Biochemist: The target is a toxin from Rhizobium, possibly just one domain of it: MSYRLTRRAADNIREIYRRGTEIFGEAQAEAYHLHLEYVFELIADNPQISPERTEITPPARVHPAGSHLVIYRLKDNGDVIIIAVPNARADWQDNFG

The starting binder is this antibody Fv: VH: QVQLQHSGGGLEQPGGSLRISCAASGFFLLMRIISWVRQAPGKGLQWVSTINSLIGKTHYADSVRGRFTVSRDTSKNMVYLQMNSLRVEDTALYYCVKITRSYNFWGQGTLVTVSS VL: DIQMTQSPATLSVSPGETVTLSCRASQSITDPVAWYRHKAGQAPMILVSGKRSRPSGAPARFSGSGYGTEFTLTITSLQSEDFAVYYCLQLQPTSATFGQGTKVEVK

The predicted pose of the binder on its target:
């Protein structure tokens, strides 16, 4: 199975990298980026590792990754779409109906 | 089917330039980290360069820094290695590879020969 | 840079044997160490990755272990396709460092 990013998810990850570089330095930001890629690949290998949350509209799956959450869904063909990567402490559900 | 298809290899003279490329299919380059690795005749594997396809950050082995430039075009799912100021020791079979804990895509490689 | 040193350089063994290949890092490693099998004329094949003991599709007879600076690949019950060159690989966030290889050949 493979994964792909929405534009929103890609923008989230760019901002995580930018902020991480400012706060912790480039080496730490790079390490965190690779951790995110690892989690995305883990999800792509095991797409049902997190249950679908029907309280979210449209329904989506939520998996933790460091201080962030990975919001994703499955396409009918089994491919994974990474929808967003919000901060775990933010009110991320306000952006999902 | 995940594939990495190489192109652009060939013969060059020392001091010349050559661009090799790698087309990804079966996965999207965005977010992925792609490396170039080479093997000179009778030698082991040597890492050459790496590019983060989302951020665009690049890294190079000391032996090629300043002479080689890795780049990508995510809309075409392509990675490129521009090789300038070529030396005889750059002669090798060049692979683009997705080296992660879950993948081992190396493609078939493309031969670059640098000789007078 | 971390250097990876493999031993032995060449190992002569018979099919069906169990062997252990060694790889030493020049400094302590916290990142995964991976092992590759490379047969001439073919692309290298990943056999073992750090946080996952075996990538999808890799034969179960390959297992890796190690700590700090010392890492090993164990091959149980060698098959005919296992006579090849083996590389250990230190995976860094932005680069890769290969050992020089161990040739496993038929006795």
């Amino acid at each position: 199975m493979s994964y792909r990013l929405t534009r929103r998810a890609a923008d989230n990850i760019r901002e995580i990298y930018r902020r991480g570089t400012e706060i912790f330095g480039e080496a730490q930001a790079e390490a965190y980026h690779l951790h995110l890629e690892y989690v995305f690949e883990l999800i792509a290998d095991n797409p049902q590792i997190s249950p679908e949350r029907t309280e979210i509209t449209p329904p989506a799956r939520v998996h933790p990754a460091g201080s962030h959450l990975v919001i994703y869904r499955l396409k009918d063909n089994g491919d994974v779409i990474i929808i967003a990567v919000p901060n775990a402490r933010a009110d991320w559900q306000d952006n999902f109906g | 089917q995940v594939q990495l298809q190489h192109s652009g290899g060939g013969l060059e003279q020392p001091g010349g330039s050559l661009r090799i490329s790698c087309a990804a299919s079966g996965f999207f380059l965005l977010m992925r980290i792609i490396s170039w690795v080479r093997q000179a005749p009778g030698k082991g594997l040597q890492w050459v360069s790496t590019i983060n396809s989302l951020i665009g950050k690049t890294h190079y082995a000391d032996s090629v820094r300043g002479r080689f430039t890795v780049s990508r075009d995510t809309s075409k799912n392509m990675v490129y290695l521009q090789m300038n100021s070529l030396r005889v020791e750059d002669t090798a079979l060049y692979y683009c590879v997705k080296i992660t804990r879950s993948y081992n895509f190396w493609g078939q490689g493309t031969l670059v020969t640098v000789s007078s | 840079d971390i250097q990876m040193t493999q031993s032995p350089a060449t190992l002569s063994v018979s099919p069906g044997e169990t062997v252990t290949l060694s790889c030493r890092a020049s400094q302590s490693i916290t990142d995964p160490v991976a092992w590759y099998r490379h047969k001439a004329g073919q692309a290298p094949m990943i056999l073992v990755s750090g946080k996952r003991s075996r990538p999808s599709g890799a034969p179960a007879r390959f297992s890796g272990s190690g700590y700090g600076t010392e890492f090993t690949l164990t091959i149980t019950s060698l098959q005919s396709e296992d006579f090849a060159v083996y590389y250990c690989l230190q995976l860094q966030p932005t680069s890769a460092t290969f050992g020089q290889g161990t040739k496993v050949e038929v006795k």

How does it sit?

Structural biologist: Mostly on the toxin's helices, through the heavy chain. H: and L: mark heavy- and light-chain residues, numbered sequentially along each chain; unprefixed residues are the toxin's. CDR-H1 reaches from the N-terminal loop to Phe40, CDR-H2 lies by Arg14, Tyr17 and His33, and CDR-H3 meets Tyr38 and Glu41. All structures and binding changes here are computed, not measured.

Biochemist: H:Ile55 rests on Arg14, Tyr17 and His33, and H:Lys57 pairs with Glu26. Suppose H:I55E+H:K57T were introduced. What would happen to binding?

Structural biologist: It would probably weaken greatly. No reliable pose emerges, but trading hydrophobic packing for charge while removing a salt bridge is a plausible cause.

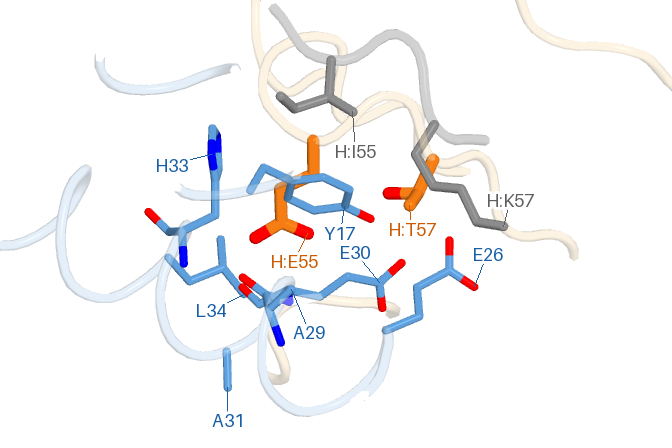
H:I55E+H:K57T laid onto the earlier pose near Tyr17, Glu26 and His33, with old side chains gray, new ones orange and toxin residues blue. In every panel, a dashed line is a polar contact in that particular model; only those that persist from model to model count as bonds in the text.

Biochemist: H:Arg32 hydrogen-bonds to Tyr3, and H:Asn52 to His33. Can I order H:R32E+H:N52K without worrying about losing binding?

Structural biologist: No, binding likely drops sharply. H:Lys52 pairs with Glu37, but H:Glu32 finds no steady partner, and the shifted binder loses contacts with Tyr3, Arg4 and Leu5. The acidic helix may repel the glutamate.

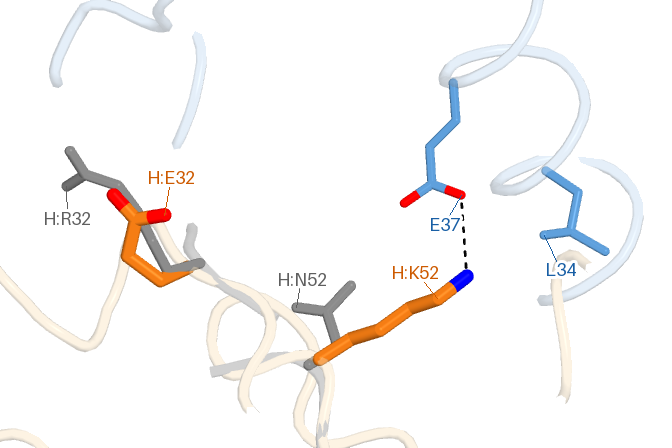
H:R32E+H:N52K near Leu34 and Glu37, with the old binder laid onto the new pose.

Biochemist: H:Phe28 lies against Arg4, and H:Thr100 grazes Glu37 and Glu41. Is H:F28L+H:T100E likely to gain or lose affinity?

Structural biologist: Likely to lose a great deal. H:Leu28 still meets Arg4, but CDR-H1 loosens its hold on Tyr3. H:Glu100 sits near Glu41, so repulsion may contribute.

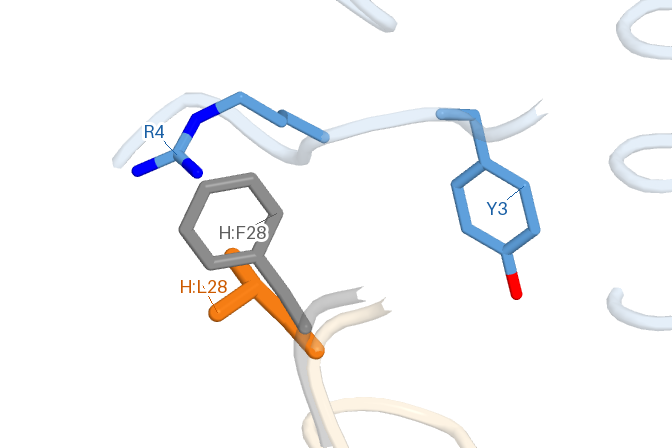
H:F28L beside Tyr3 and Arg4.

Biochemist: H:Arg32 holds Tyr3, while H:Ser53 has no steady contact. If H:R32H+H:S53M went in, would the complex be more or less stable?

Structural biologist: More stable, by prediction, so this becomes the working design. H:His32 packs against Glu37 and hydrogen-bonds to it, and H:Leu54 gains Ala10. H:Met53 has no lasting toxin contact but might shape its loop, so neither mutation gets sole credit.

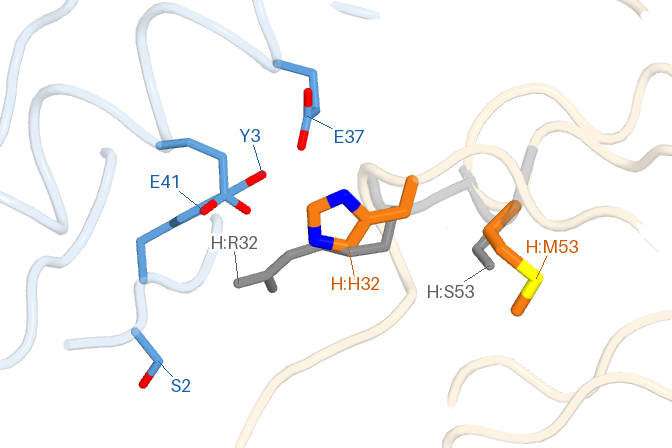
H:R32H+H:S53M with Tyr3, Glu37 and Glu41.

Biochemist: H:Phe28 touches Arg4, and H:Leu54 nestles among Ala10, Ile13, Arg14 and His33. Label H:F28M+H:L54I as gain, loss or neutral.

Structural biologist: A large predicted loss. H:Met28 lets go of Arg4, and H:Ile54 keeps only Ala10 and Ile13. Leucine's shape may matter here as much as its hydrophobicity.

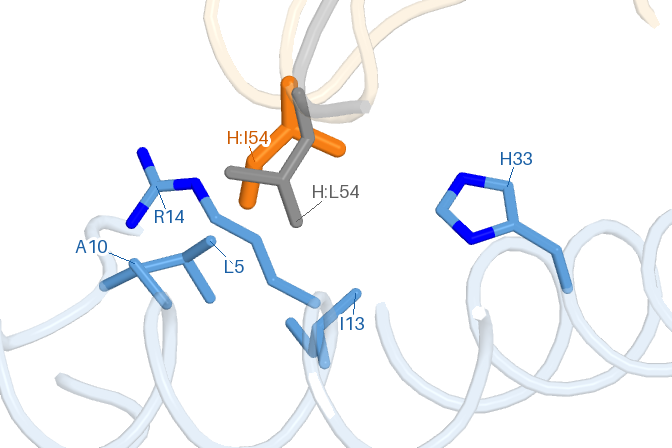
H:L54I beside Ala10, Ile13, Arg14 and His33.

Biochemist: H:Met31 sits among Tyr3, Leu5, Ile13, His33, Leu36, Glu37 and Phe40, and H:Ile55 against Arg14, Tyr17 and His33. What would H:M31Y+H:I55L do?

Structural biologist: Binding would probably weaken severely. H:Leu55 keeps the same partners, but H:Tyr31 leaves the pocket for Tyr3, Arg4 and Leu5, and H:His32 loses Glu37. Tyrosine may fit that largely hydrophobic pocket poorly.

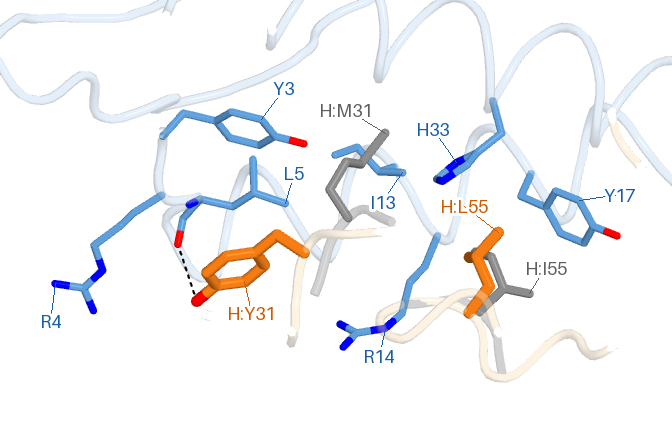
H:M31Y+H:I55L with Tyr3, Arg4, Leu5, Arg14 and Tyr17.

Biochemist: H:Ile99 only brushes Leu34, and H:Ile55 has its patch around Tyr17. Can I safely order H:I55Y+H:I99G?

Structural biologist: No, binding likely falls steeply. Without a trustworthy pose, I can only suggest that tyrosine crowds the patch or glycine loosens CDR-H3.

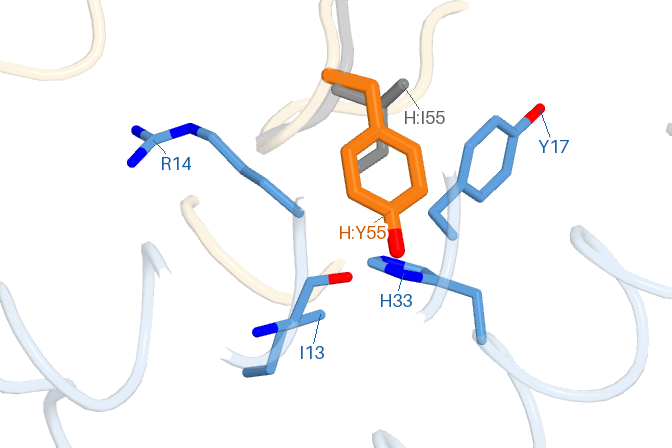
H:I55Y laid onto the earlier pose beside Arg14, Tyr17 and His33.

Biochemist: H:Met31 fills its pocket, and H:Lys57 bridges to Glu26. Assess the affinity of H:M31N+H:K57I.

Structural biologist: It is likely to drop. The pose moves, H:Asn31 keeps only Leu5 and Tyr3's backbone, and H:Ile57 settles on Tyr17 and Glu30. Those contacts apparently cannot replace both the pocket and the salt bridge.

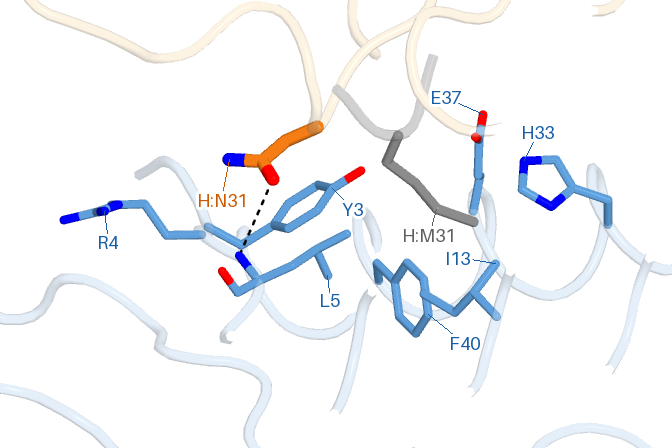
H:M31N with Tyr3, Leu5, Ile13 and Phe40.

Biochemist: H:Gly26 skims Ser2, and H:His32 bonds to Glu37. Would H:G26A+H:H32N make the complex more or less stable?

Structural biologist: Much less stable, in the model. Neither new residue holds the toxin, and contacts with Leu5 and His33 slip. Asparagine may not substitute for the histidine ring, or the loop may need glycine's flexibility.

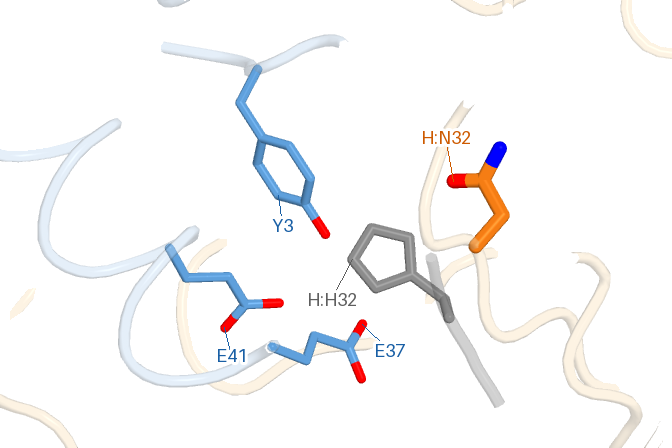
H:H32N near Tyr3, Glu37 and Glu41.

Biochemist: With H:Phe28 on Arg4 and H:Met31 in the pocket, is H:F28Q+H:M31F a gain, a loss or neutral?

Structural biologist: A predicted loss. H:Phe31 keeps methionine's partners except Leu36, but H:Gln28 only grazes Arg4 and Leu5, and H:His32 loses Glu37. The rigid ring may displace its neighbors, though the glutamine could matter too.

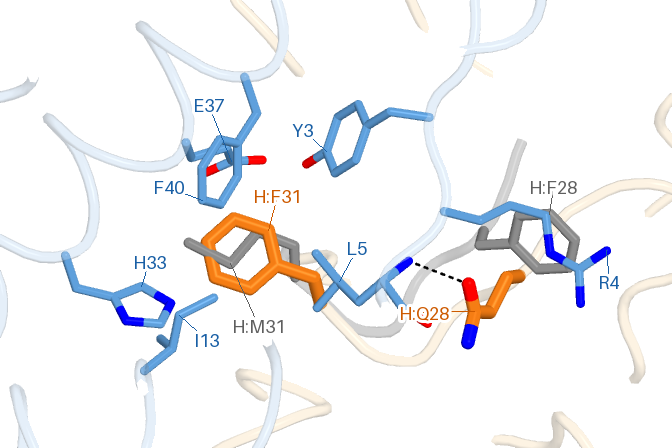
H:F28Q+H:M31F with Arg4, Leu5, Ile13 and Phe40.

Biochemist: H:Leu30 leans on Leu5, and H:Leu54 spans Ala10, Ile13, Arg14 and His33. Suppose we introduced H:L30V+H:L54M?

Structural biologist: Binding would probably weaken markedly. The binder shifts, H:Val30 abandons Leu5, H:Met54 misses His33, and H:Met31 loses Leu36. Valine may be too short to anchor the loop.

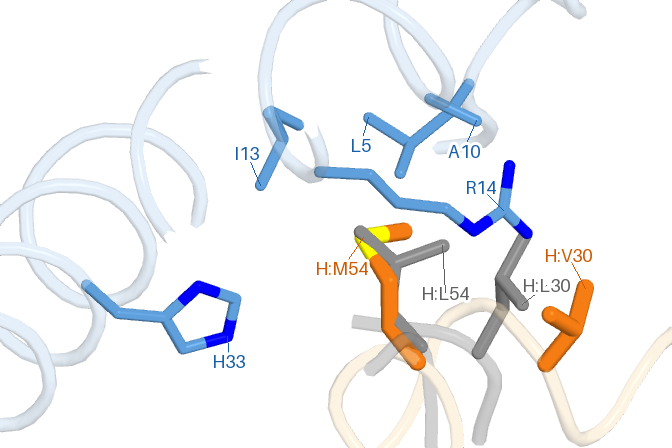
H:L30V+H:L54M with Leu5, Ile13, Arg14 and His33.

Biochemist: H:Phe27 just reaches Ser2, and H:Ile33 covers His33 and Leu34. Can I order H:F27M+H:I33Y without losing binding?

Structural biologist: Yes, predicted binding holds steady, though the working design stays as it is. H:Met27 drops a marginal contact and H:Tyr33 keeps both partners, suggesting room for a ring.

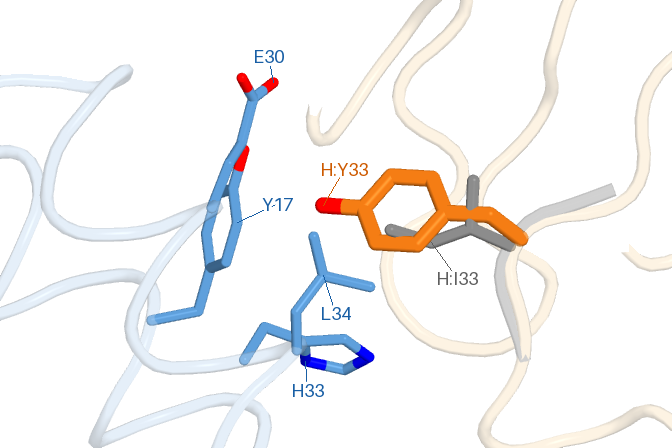
H:I33Y beside His33 and Leu34.

Biochemist: H:His59 hydrogen-bonds to Glu30, and L:Pro93 touches Glu30, Ala31 and Leu34. Does H:H59K+L:P93I gain or lose affinity?

Structural biologist: Likely neither, and it isn't kept. H:Lys59 finds no stable partner, and L:Ile93 retains Glu30 and Ala31. The lost contacts probably contribute little.

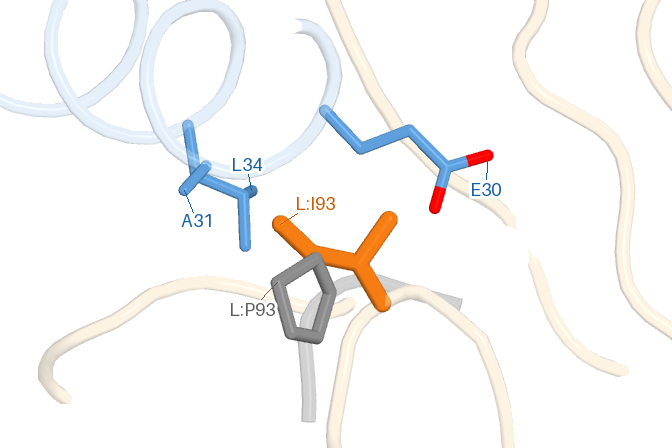
L:P93I beside Glu30, Ala31 and Leu34.

Biochemist: Back to H:Met31 in its pocket and H:Ile55 by Tyr17. Would H:M31D+H:I55L leave the complex more or less stable?

Structural biologist: About equally stable, as modelled, so nothing is carried forward. H:Leu55 keeps its partners. In a shifted pose, H:Asp31 leaves the pocket, pairs with Arg4 and hydrogen-bonds to the backbones of Tyr3 and Leu5. The H:Tyr31 mutant also carried H:I55L, so position 31 makes the difference, perhaps because the salt bridge offsets lost packing.

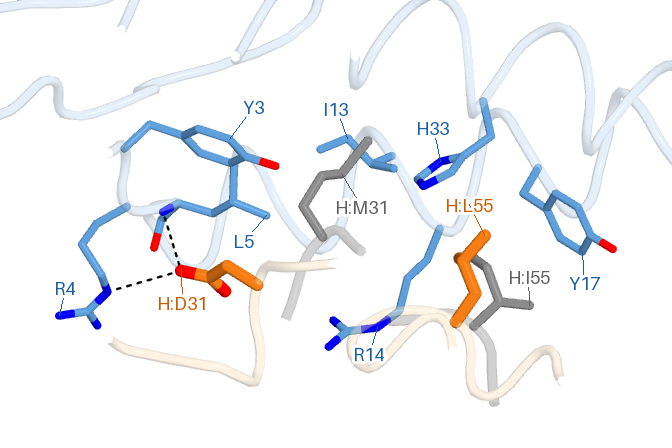
H:M31D+H:I55L with Tyr3, Arg4, Leu5, Arg14 and Tyr17.

Biochemist: H:Ile33 contacts His33 and Leu34, and H:Ile55 contacts Arg14, Tyr17 and His33. How would you label H:I33E+H:I55V?

Structural biologist: A heavy predicted loss, with no dependable pose to explain it. Glutamate may suit Leu34's nonpolar surface poorly, and valine offers less packing.

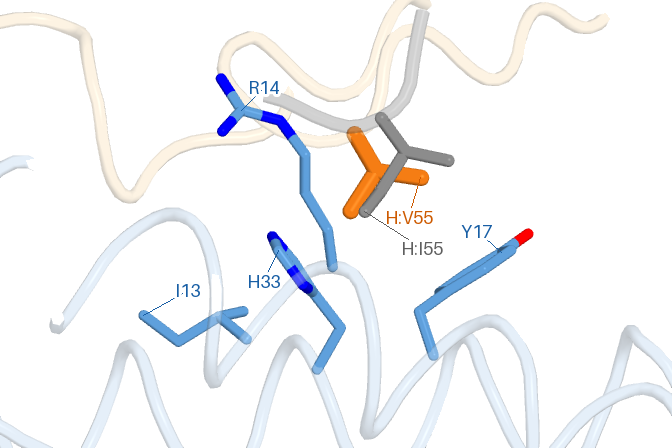
H:I55V laid onto the earlier pose near Arg14, Tyr17 and His33.

Biochemist: H:Thr100 grazes Glu37, and H:Ser102 has no steady partner. Suppose H:T100S+H:S102R were introduced?

Structural biologist: Binding would likely improve, making this the working design. H:Ser100 packs against Glu37 and hydrogen-bonds to Glu41. H:Arg102 lies along Tyr38, Glu41 and Leu42 and forms a salt bridge with Asp45, which H:Tyr103 now also binds. Hydrogen-bond donors and positive charge plausibly suit this acidic stretch, though the mutations' shares are unknown.

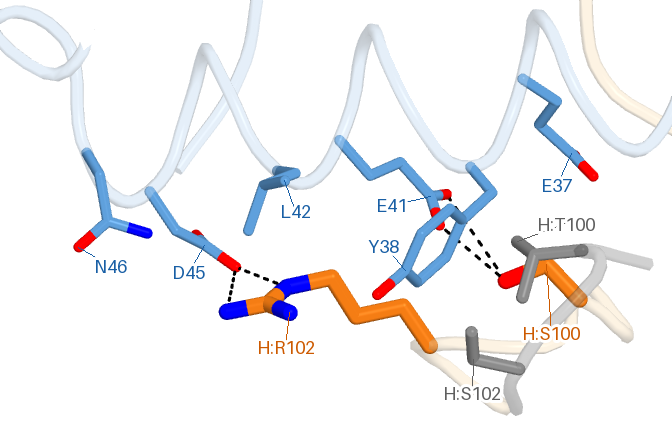
H:T100S+H:S102R with Glu37, Tyr38, Glu41, Leu42 and Asp45, with the old binder laid onto the new pose.

Biochemist: H:Ile33 rests on Leu34, and L:Thr94 brushes Glu30. Can I order H:I33K+L:T94N without worrying?

Structural biologist: No, binding likely drops substantially. H:Lys33 pairs with Glu26 and Glu30, and L:Asn94 skims Glu26, but the pose shifts and CDR-H1 loses contacts with Tyr3, Leu5 and Leu36. The new salt bridges may pull the binder out of register.

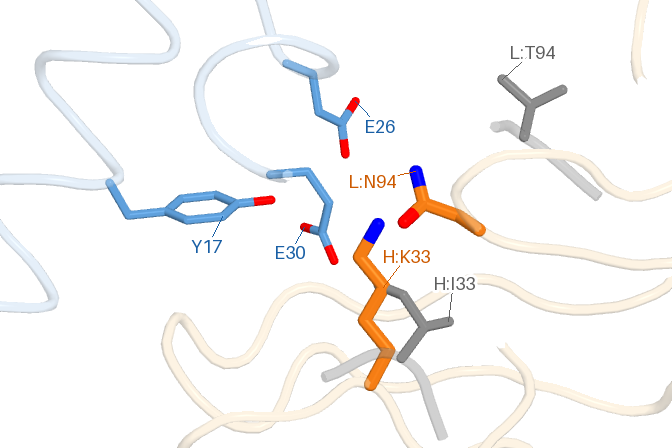
H:I33K+L:T94N near Tyr17, Glu26 and Glu30, with the old binder laid onto the new pose.

Biochemist: Which design comes out best?

Structural biologist: The one carrying H:R32H+H:S53M+H:T100S+H:S102R, predicted to bind better than the start, with a confidently modelled interface: VH: QVQLQHSGGGLEQPGGSLRISCAASGFFLLMHIISWVRQAPGKGLQWVSTINMLIGKTHYADSVRGRFTVSRDTSKNMVYLQMNSLRVEDTALYYCVKISRRYNFWGQGTLVTVSS VL: DIQMTQSPATLSVSPGETVTLSCRASQSITDPVAWYRHKAGQAPMILVSGKRSRPSGAPARFSGSGYGTEFTLTITSLQSEDFAVYYCLQLQPTSATFGQGTKVEVK

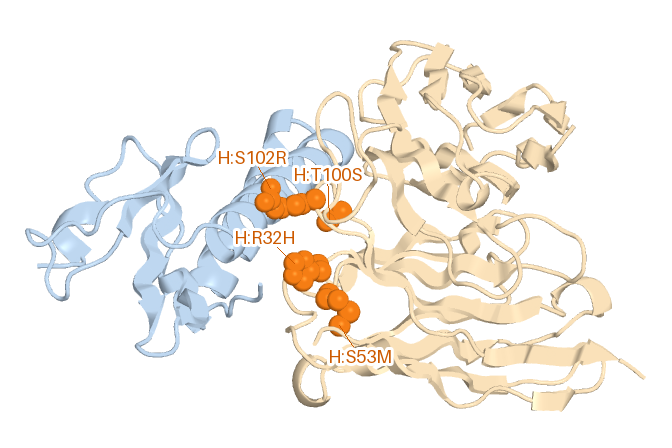
The final complex, with the toxin pale blue, the binder pale orange and side chains that differ from the start as orange spheres.

Biochemist: So what does this toxin want from a binder?

Structural biologist: The predictions favor a hydrophobic center with polar partners along the acidic helix. H:Met31 fills the pocket, while H:Phe28 and H:Leu30 hold Arg4 and Leu5. Aspartate at H:31 is a roughly equal alternative in another pose, seen only alongside H:I55L. H:Leu54 and H:Ile55 cover the patch from Ala10 to Tyr17, and H:33 takes isoleucine or tyrosine against Leu34.

Around that center, they favor H:His32 for Tyr3 and Glu37, H:Asn52 for His33, H:Lys57 for Glu26, H:Lys98 and H:Ser100 for Glu41, and H:Arg102 and H:Tyr103 for Asp45. H:27, H:59 and L:93 look more forgiving.

They disfavor glutamate at H:32, H:55 or H:100, either charge at H:33, rings or asparagine at H:31, and reshaping the leucines at H:30 and H:54. Mutations came in pairs, so each individual preference is an inference. Above all, avoid buying a new salt bridge at the cost of CDR-H1's grip on Tyr3, Arg4 and Leu5.